# A nanobody against the probable glycine cleavage system H protein

Target, the probable glycine cleavage system H protein: MGEVPDDLRYTAEHEWVREEGEEVTIGITDFAQNALTEVVWVELPEIGSNVEEMEAFASVESVKSVSEIYAPVAGSVSNINQSLEESPEKINEDPYGSGWICKITVHGGLNPDILLDAASYSALIED

Starting nanobody, numbered sequentially along the chain: QVQLVETGGGLVQTGGSLRLSCKASGRTSRILYMGWFRQAPGKERDFVAKIYVVINYTTYADSVKGRFTISRDNASNMVYLLMNNLKPEDTAVYYCAAIDVFSIGRVSENDYDYWGQGTQVTVSS

This is the structural model for those sequences.
């Protein structure tokens, strides 16, 4: 079981969410990057694009497979981590820090029906 | 290992209804979400509906929205597909399938980890 910070929210699709006012920062969990193994490419969303809750809007490609990234909130993409174009391994090395993927300005708040706290996410990934 | 067993298929007239059931057994705590697929003779297997086990979220194929309802009973590890207003084009073998929480990354969106044996649904005119 990988690291699961207490102060984040999580989706069932292994995305983490950090709230920063009206904006959220999004990445994939330590569990997900470990299962994907070496990340070699990230398809980042476009700044200004709108996303719907649970819509696939980006992807992470590893040496093994491709994982869709699902939007944990409805909103508009306000920023992307362009450093991942040159250094996608940041997702492996620091998934909750420098491995962040994008930021979304939230439309209409966070949906508790789809977001899990750290304890609930830890229970989901515990074997 | 997760095992999936479908029941409830059969012959029904156009406009009729059927309810399919899928019983999950084995390591059911590994299931992230379950879904239904269908395959008509000579055609590829098509997505019908899916339901997450731990969150309140469902998705349907456009062709069945408003007619089919997916639901679950977590206590019995059952997932159901209620099919109303059936049409001849709904004739197919219907498969229950599941995604393992530990399987991350897909080659194809229809590449589920566990599959049932299928149940025949035939809609007569």
């Amino acid at each position: 079981m990988g690291e699961v910070p207490d102060d984040l929210r999580y989706t069932a699709e292994h995305e983490w969410v950090r709230e920063e006012g009206e904006e959220v920062t999004i990445g994939i969990t330590d569990f997900a990057q470990n299962a994907l193994t070496e990340v070699v490419w990230v398809e980042l969303p476009e700044i200004g694009s709108n996303v719907e809750e649970m819509e696939a809007f980006a992807s992470v490609e590893s040496v093994k497979s491709v994982s869709e990234i699902y939007a944990p909130v409805a909103g508009s993409v306000s920023n992307i981590n362009q450093s991942l174009e040159e250094s996608p391994e940041k997702i492996n090395e620091d998934p909750y820090g420098s491995g962040w993927i994008c930021k979304i300005t939230v439309h209409g708040g966070l949906n508790p029906d789809i977001l899990l706290d750290a304890a609930s996410y830890s229970a989901l990934i515990e074997d | 290992q997760v095992q999936l067993v479908e029941t409830g298929g059969g012959l029904v007239q156009t406009g009729g209804s059927l309810r399919l059931s899928c019983k999950a057994s084995g390591r059911t705590s590994r299931i992230l979400y379950m879904g239904w697929f269908r395959q008509a003779p000579g055609k590829e297997r098509d997505f019908v509906a899916k339901i997450y086990v731990v969150i309140n979220y469902t998705t349907y194929a456009d062709s069945v929205k408003g007619r089919f309802t997916i639901s679950r009973d977590n206590a019995s590890n059952m997932v159901y597909l209620l099919m109303n207003n059936l049409k001849p084009e709904d004739t197919a073998v219907y498969y229950c399938a599941a995604i393992d929480v530990f399987s991350i990354g897909r080659v194809s969106e229809n590449d589920y980890d566990y599959w049932g044996q299928g149940t025949q649904v035939t809609v007569s005119s």

All structures and binding outcomes described here were predicted by computation, and none was measured in an experiment.

## 1. L32N and D111E

The first variant swapped the nanobody's L32, a CDR1 residue resting against target A12 and L124, and D111, a CDR3 residue with no lasting target contact. It ranked far lower than the starting design and was dropped. No reliable bound structure emerged, so the loss could not be traced to either swap.

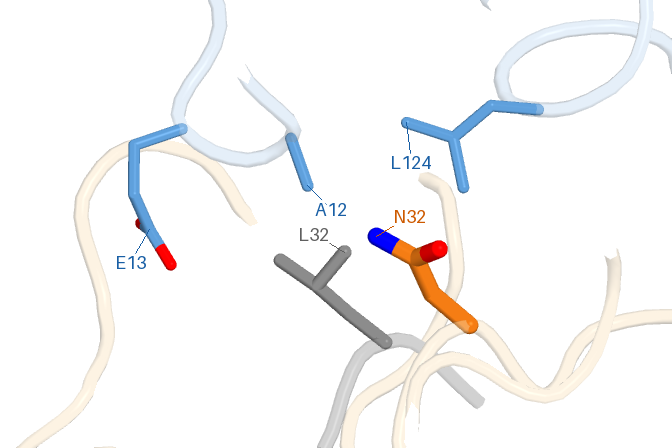
L32N beside target A12, E13 and L124, with the old side chain in gray, the new one in orange and target residues in blue. Each close-up shows one of several predicted models, with close polar atoms joined by dashes; a bond that most other predictions lack is treated as absent in the text.

## 2. L32N and N56R

L32N was next paired with a swap at N56 in CDR2, which lay against target D113. The calculation favored this variant, and it became the best design so far. N32 traded leucine's nonpolar contacts for a hydrogen bond to the backbone of target A12. R56 still lay against target D113 and added a hydrogen bond between their backbones. The new bonds, or a positive charge near aspartate, may have helped, but neither swap could be credited alone.

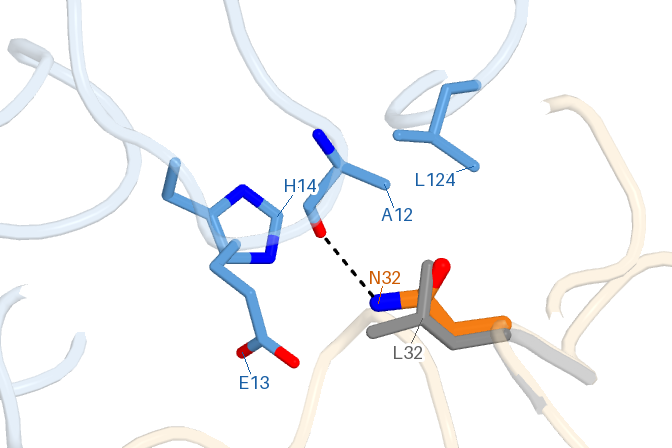
L32N with target A12, E13, H14 and L124.

## 3. Y52F and R106I

Y52 in CDR2 touched target A12, E13 and M54 and hydrogen-bonded to E13, while R106 in CDR3 paired its backbone with that of target V66. Swapping both was predicted to destabilize the complex severely, and the nanobody could not be placed with confidence. Phenylalanine lacks tyrosine's hydroxyl, so losing the bond to target E13 was a plausible cause, though R106I may also have contributed.

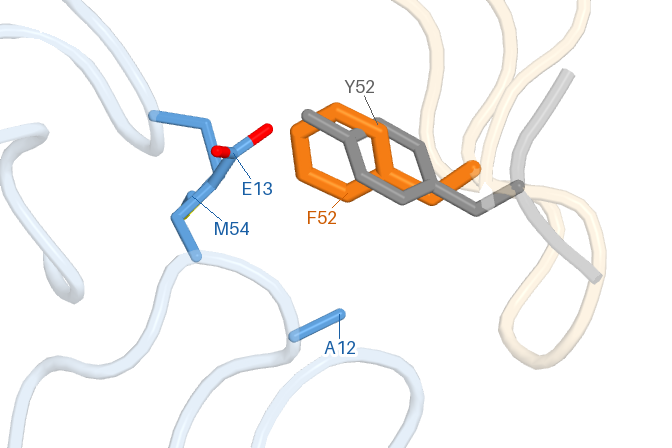
Y52F with target A12, E13 and M54.

## 4. Y52E and I104W

A different swap at Y52 came with one at I104, a CDR3 residue nestled among target H14, F31, A32, A35 and L36. The predicted loss was large, and no dependable binding mode remained. Glutamate would bring a negative charge near target E13, and tryptophan may be too bulky for the mostly nonpolar pocket. Either could have accounted for the result.

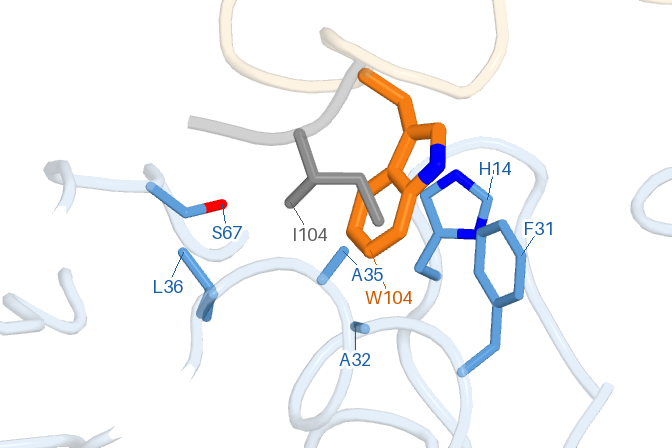
I104W laid onto the earlier design's pose, among target H14, F31, A32, A35, L36 and S67.

## 5. K50R and Y57S

In CDR2, K50 only grazed target E13, whereas Y57 leaned on target M54 and I114. The double swap was strongly disfavored by the calculation, which left the nanobody's position uncertain. Serine is too small to cover two nonpolar side chains as a ring can, making Y57S the likelier cause, although it was not tested alone.

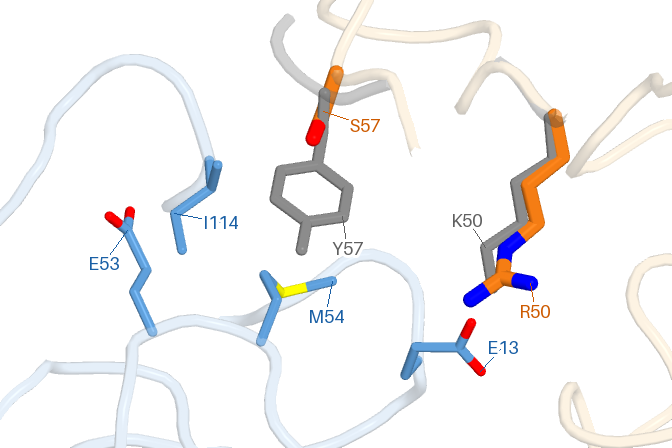
Y57S and K50R laid onto the earlier design's pose, with target E13, E53, M54 and I114.

## 6. R56Q and G105A

This variant changed R56, the partner of target D113, and G105 in CDR3, which brushed target L36, S65, V66 and S67. It ranked far below the best design so far. With no trustworthy model of the complex, the loss of charge near target D113 and an altered CDR3 shape both remained conjectures.

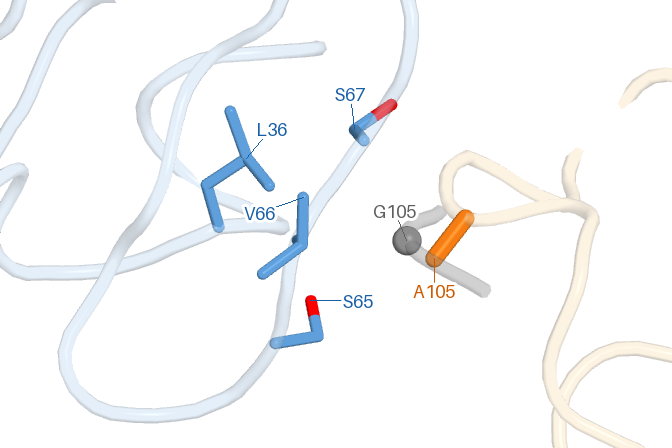
G105A with target L36, S65, V66 and S67.

## 7. T58K and Y112M

Neither T58 in CDR2 nor Y112 in CDR3 made consistent contact with the target. Together the swaps were predicted to be helpful, and both were carried forward. K58 and M112 did not engage the target either, so contacts did not explain the gain. An effect on loop shape or overall charge was possible.

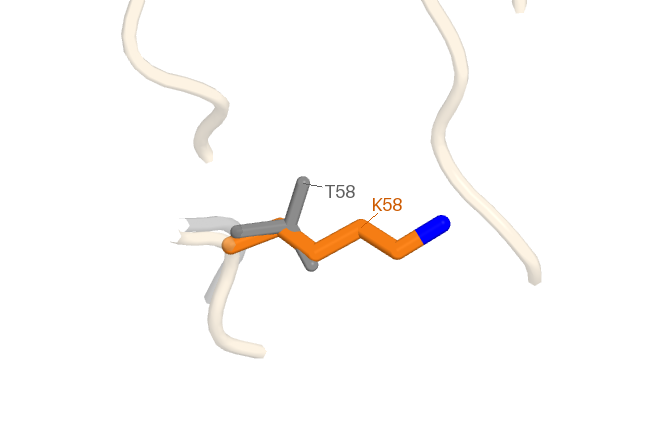
T58K, with no target residue near enough to draw.

## 8. R30L

R30 in CDR1 formed a salt bridge with D127, the target's last residue. Swapping it for leucine was predicted to be harmful. L30 found no regular partner on the target, and because this was the only swap, the lost charge pair was the likely reason.

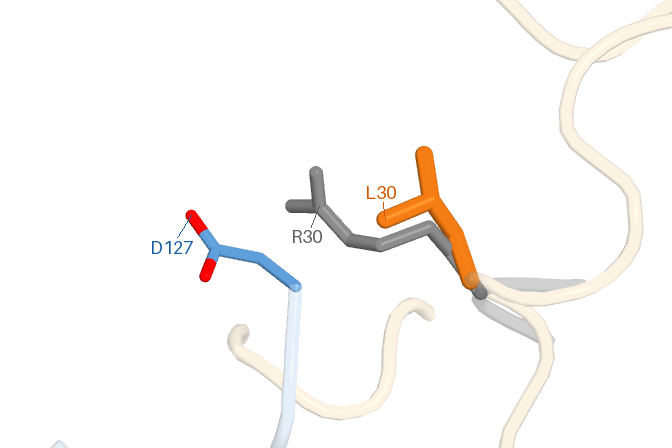
R30L with target D127.

## 9. I99R

I99, near the start of CDR3, had no persistent target contact. Arginine here was predicted to stabilize the complex, and the variant became the best design so far. R99 made no persistent contact either, and the nanobody's I104 stopped touching target A32, so the contacts offered no explanation. Longer-range attraction to this acidic target may have played a part.

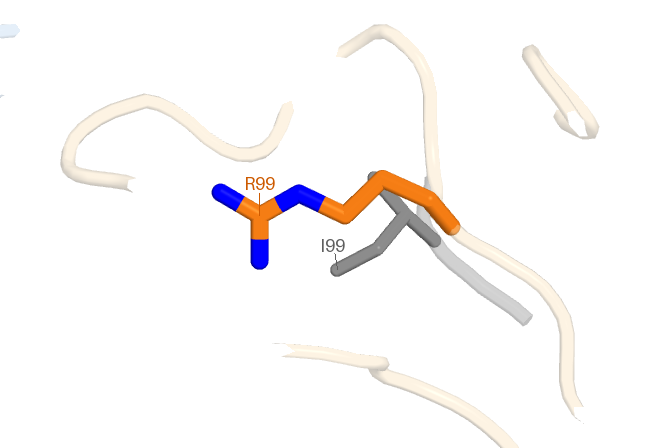
I99R, with no target residue within drawing range.

## 10. S103N and D111E

Two CDR3 residues without stable target contacts, S103 and D111, were swapped together. The ranking hardly moved, and the variant was not kept. Neither new side chain engaged the target, which probably explained the tolerance. The nanobody's R106 gained a contact with target E13, to no evident benefit.

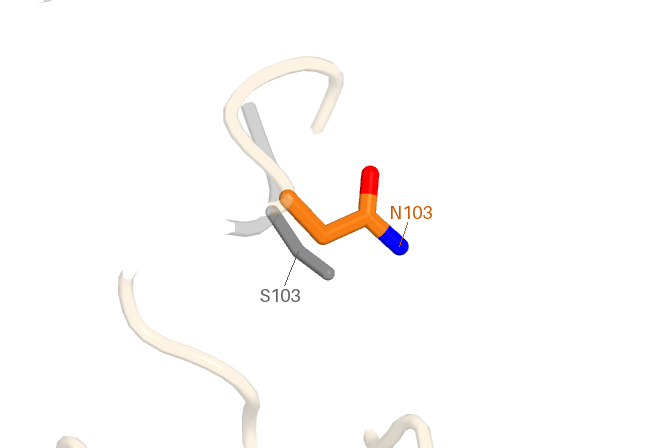
S103N, with no target residue close enough to show.

## 11. R30P and R56L

By this stage both arginines formed salt bridges, R30 with target D127 and R56 with target D113. Replacing the pair brought a large predicted loss. P30 only skimmed target L124 and E126, while L56 kept the packing and backbone bond with target D113 but lost the salt bridge. Elsewhere in the nanobody, R27 lost its own bridge to target D127, and V101 reached target I125. The missing charge pairs were the likely cause, though proline may also have distorted CDR1.

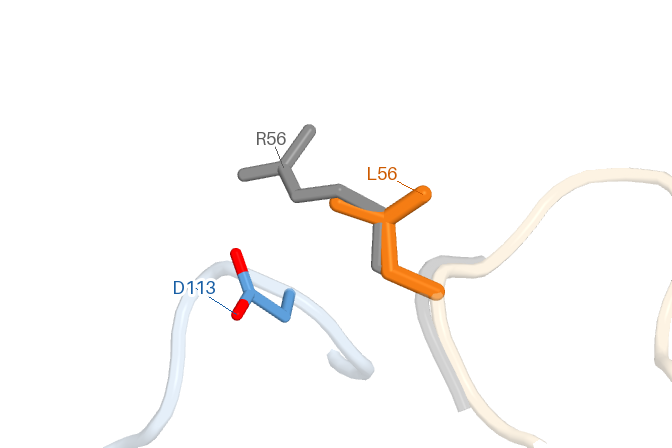
R56L with target D113.

## 12. D111E

The nanobody's D111, still without a regular target partner, was now swapped alone. The change was predicted to be harmless but offered no clear gain and was not adopted. E111 preserved the charge and made no lasting contact, while the nanobody's V101 picked up target I125. Since D111E was tolerated here and L32N belonged to a favored pair, the first variant's loss may have depended on their combination or on the surrounding sequence.

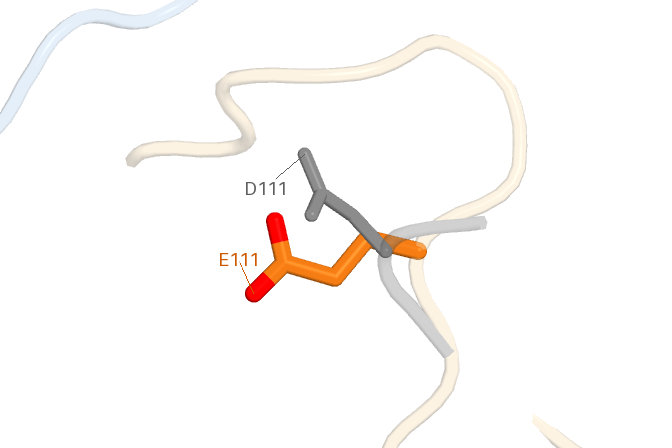
D111E, with no target residue near enough to appear.

## 13. S103N

The nanobody's S103, which had no consistent target contact, was also swapped by itself. The calculation was indifferent, and serine stayed. N103 formed no consistent contact either, suggesting that this side chain mattered little even though both its neighbors touched the target.

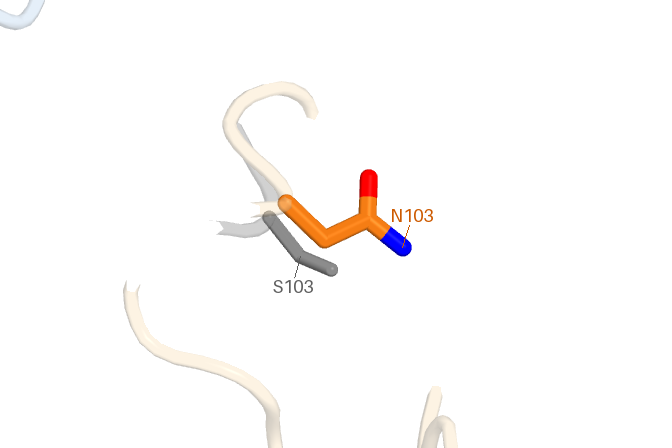
S103N as a single swap, with no target residue in drawing range.

## 14. Y57S and F102R

Two of the nanobody's aromatic residues were replaced: Y57, lying on target M54 and I114, and F102, lying on target F31, I125 and D127. The variant was predicted to be very harmful. R102 kept its predecessor's partners and added a salt bridge to target D127 and a hydrogen bond to the backbone of target I125, but S57 lost hold of the target.

Other contacts shifted too. The nanobody's R27 lost target D127, and its N32 and Y52 both lost contacts with target A12, with N32 bonding to target E13 instead. Its I55 and I104 gained target M54 and A32, respectively. Both variants containing Y57S had now ranked far lower, which pointed to the missing ring without isolating it.

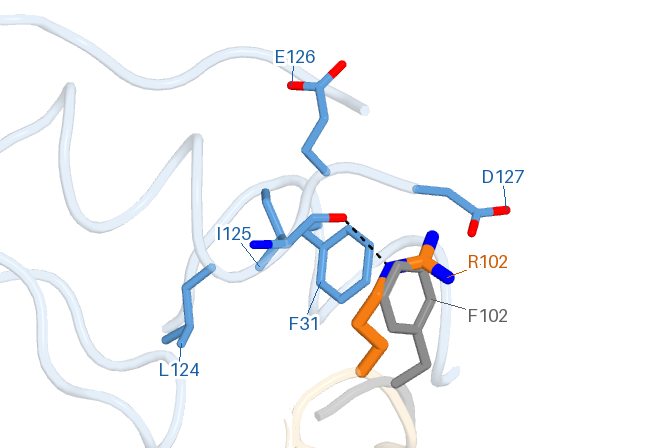
F102R with target F31, L124, I125, E126 and D127.

## 15. V54W and G105N

The nanobody's V54 touched target L124, and its G105 lay at the fringe of target S65, V66 and S67. With both enlarged, the variant ranked about level with the best design so far and was not retained. W54 spanned target A123 and L124, N105 settled against target S65, and the backbone of the nanobody's I104 hydrogen-bonded to target S67. Both sites apparently had room, although the added contacts brought no net predicted gain. Glycine was evidently not indispensable at position 105.

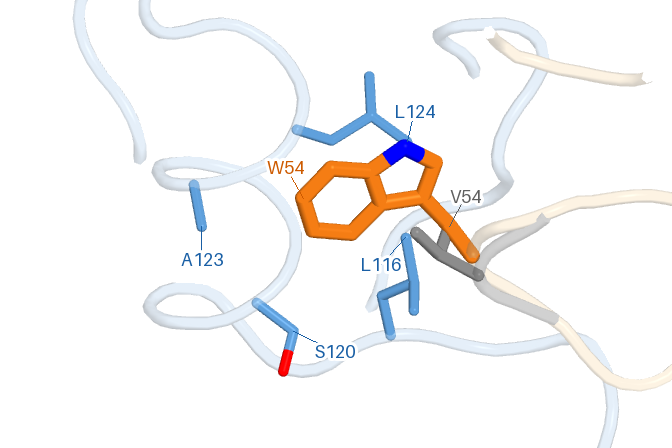
V54W with target L116, S120, A123 and L124.

## 16. Y33A and Y57F

Y33 in CDR1 made only glancing contact with target E13, while Y57 in CDR2 covered target M54 and I114. The calculation strongly disfavored the two swaps. Yet F57 retained both partners, and although A33 no longer reached the target, the nanobody's R99 gained a salt bridge to target E13. These contacts did not explain the loss. Y33 may have supported the binding loops, or the hydroxyl of Y57 may have mattered.

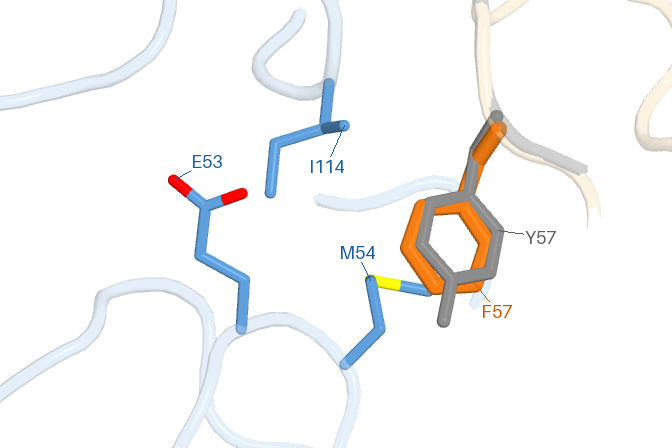
Y57F with target E53, M54 and I114.

## 17. R30Q and V101M

The nanobody's R30, bridged to target D127, was swapped along with V101, which touched target L124 and hydrogen-bonded through its backbone to target H14. The variant ranked lower and was set aside. M101 preserved both interactions, whereas Q30 had no lasting contact. As with R30L, the broken salt bridge was the probable cause, though a cost from methionine was not excluded.

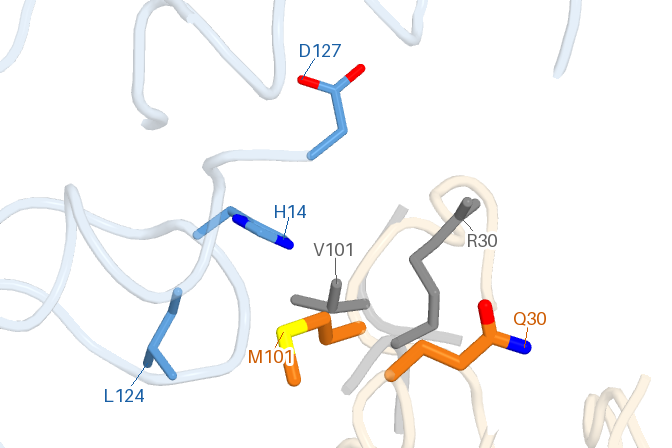
V101M and R30Q with target H14, L124 and D127.

## The final design and what the target favors

The best design overall was variant 9, carrying L32N, N56R, T58K, I99R and Y112M. It ranked far higher than the starting nanobody, and its interface was predicted with confidence.

Final sequence: QVQLVETGGGLVQTGGSLRLSCKASGRTSRINYMGWFRQAPGKERDFVAKIYVVIRYKTYADSVKGRFTISRDNASNMVYLLMNNLKPEDTAVYYCAARDVFSIGRVSENDMDYWGQGTQVTVSS

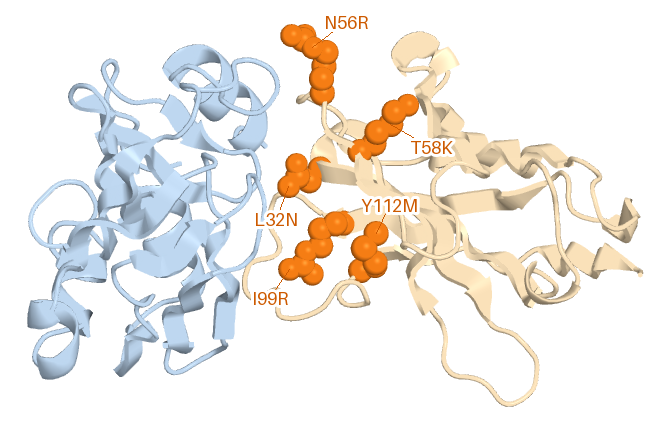
The whole final complex, with the target in pale blue, the nanobody in pale orange and side chains that differ from the start as orange spheres.

The predictions favor a binder that meets the target's acidic residues with positive charge: R27 and R30 at target D127, and R56 at target D113. The case is clearest for R30, which was replaced on its own. Arginine is also favored at binder position 99, without any direct contact.

The rest of the modelled interface rests on aromatic and aliphatic side chains, supported by hydrogen bonds. The binder's Y52 bonds to target E13, and its small polar N32 to the backbone of target A12. Its Y57 covers target M54 and I114, while its V54 and I55 meet target L124 and the patch around target L116. In CDR3, V101 and F102 lie against target L124, F31 and I125, and I104 fits among target H14, A35 and L36. The binder's R106 and V107 engage the target strand carrying V66, E68 and Y70.

The calculations argue against removing the binder's R30 and, less certainly because the swaps came in pairs, against replacing Y33, Y52, R56, Y57 or R106, or enlarging I104. Larger side chains at binder positions 54 and 105, tried together, and conservative swaps at 103 and 111 were tolerated in the final design but brought no predicted gain.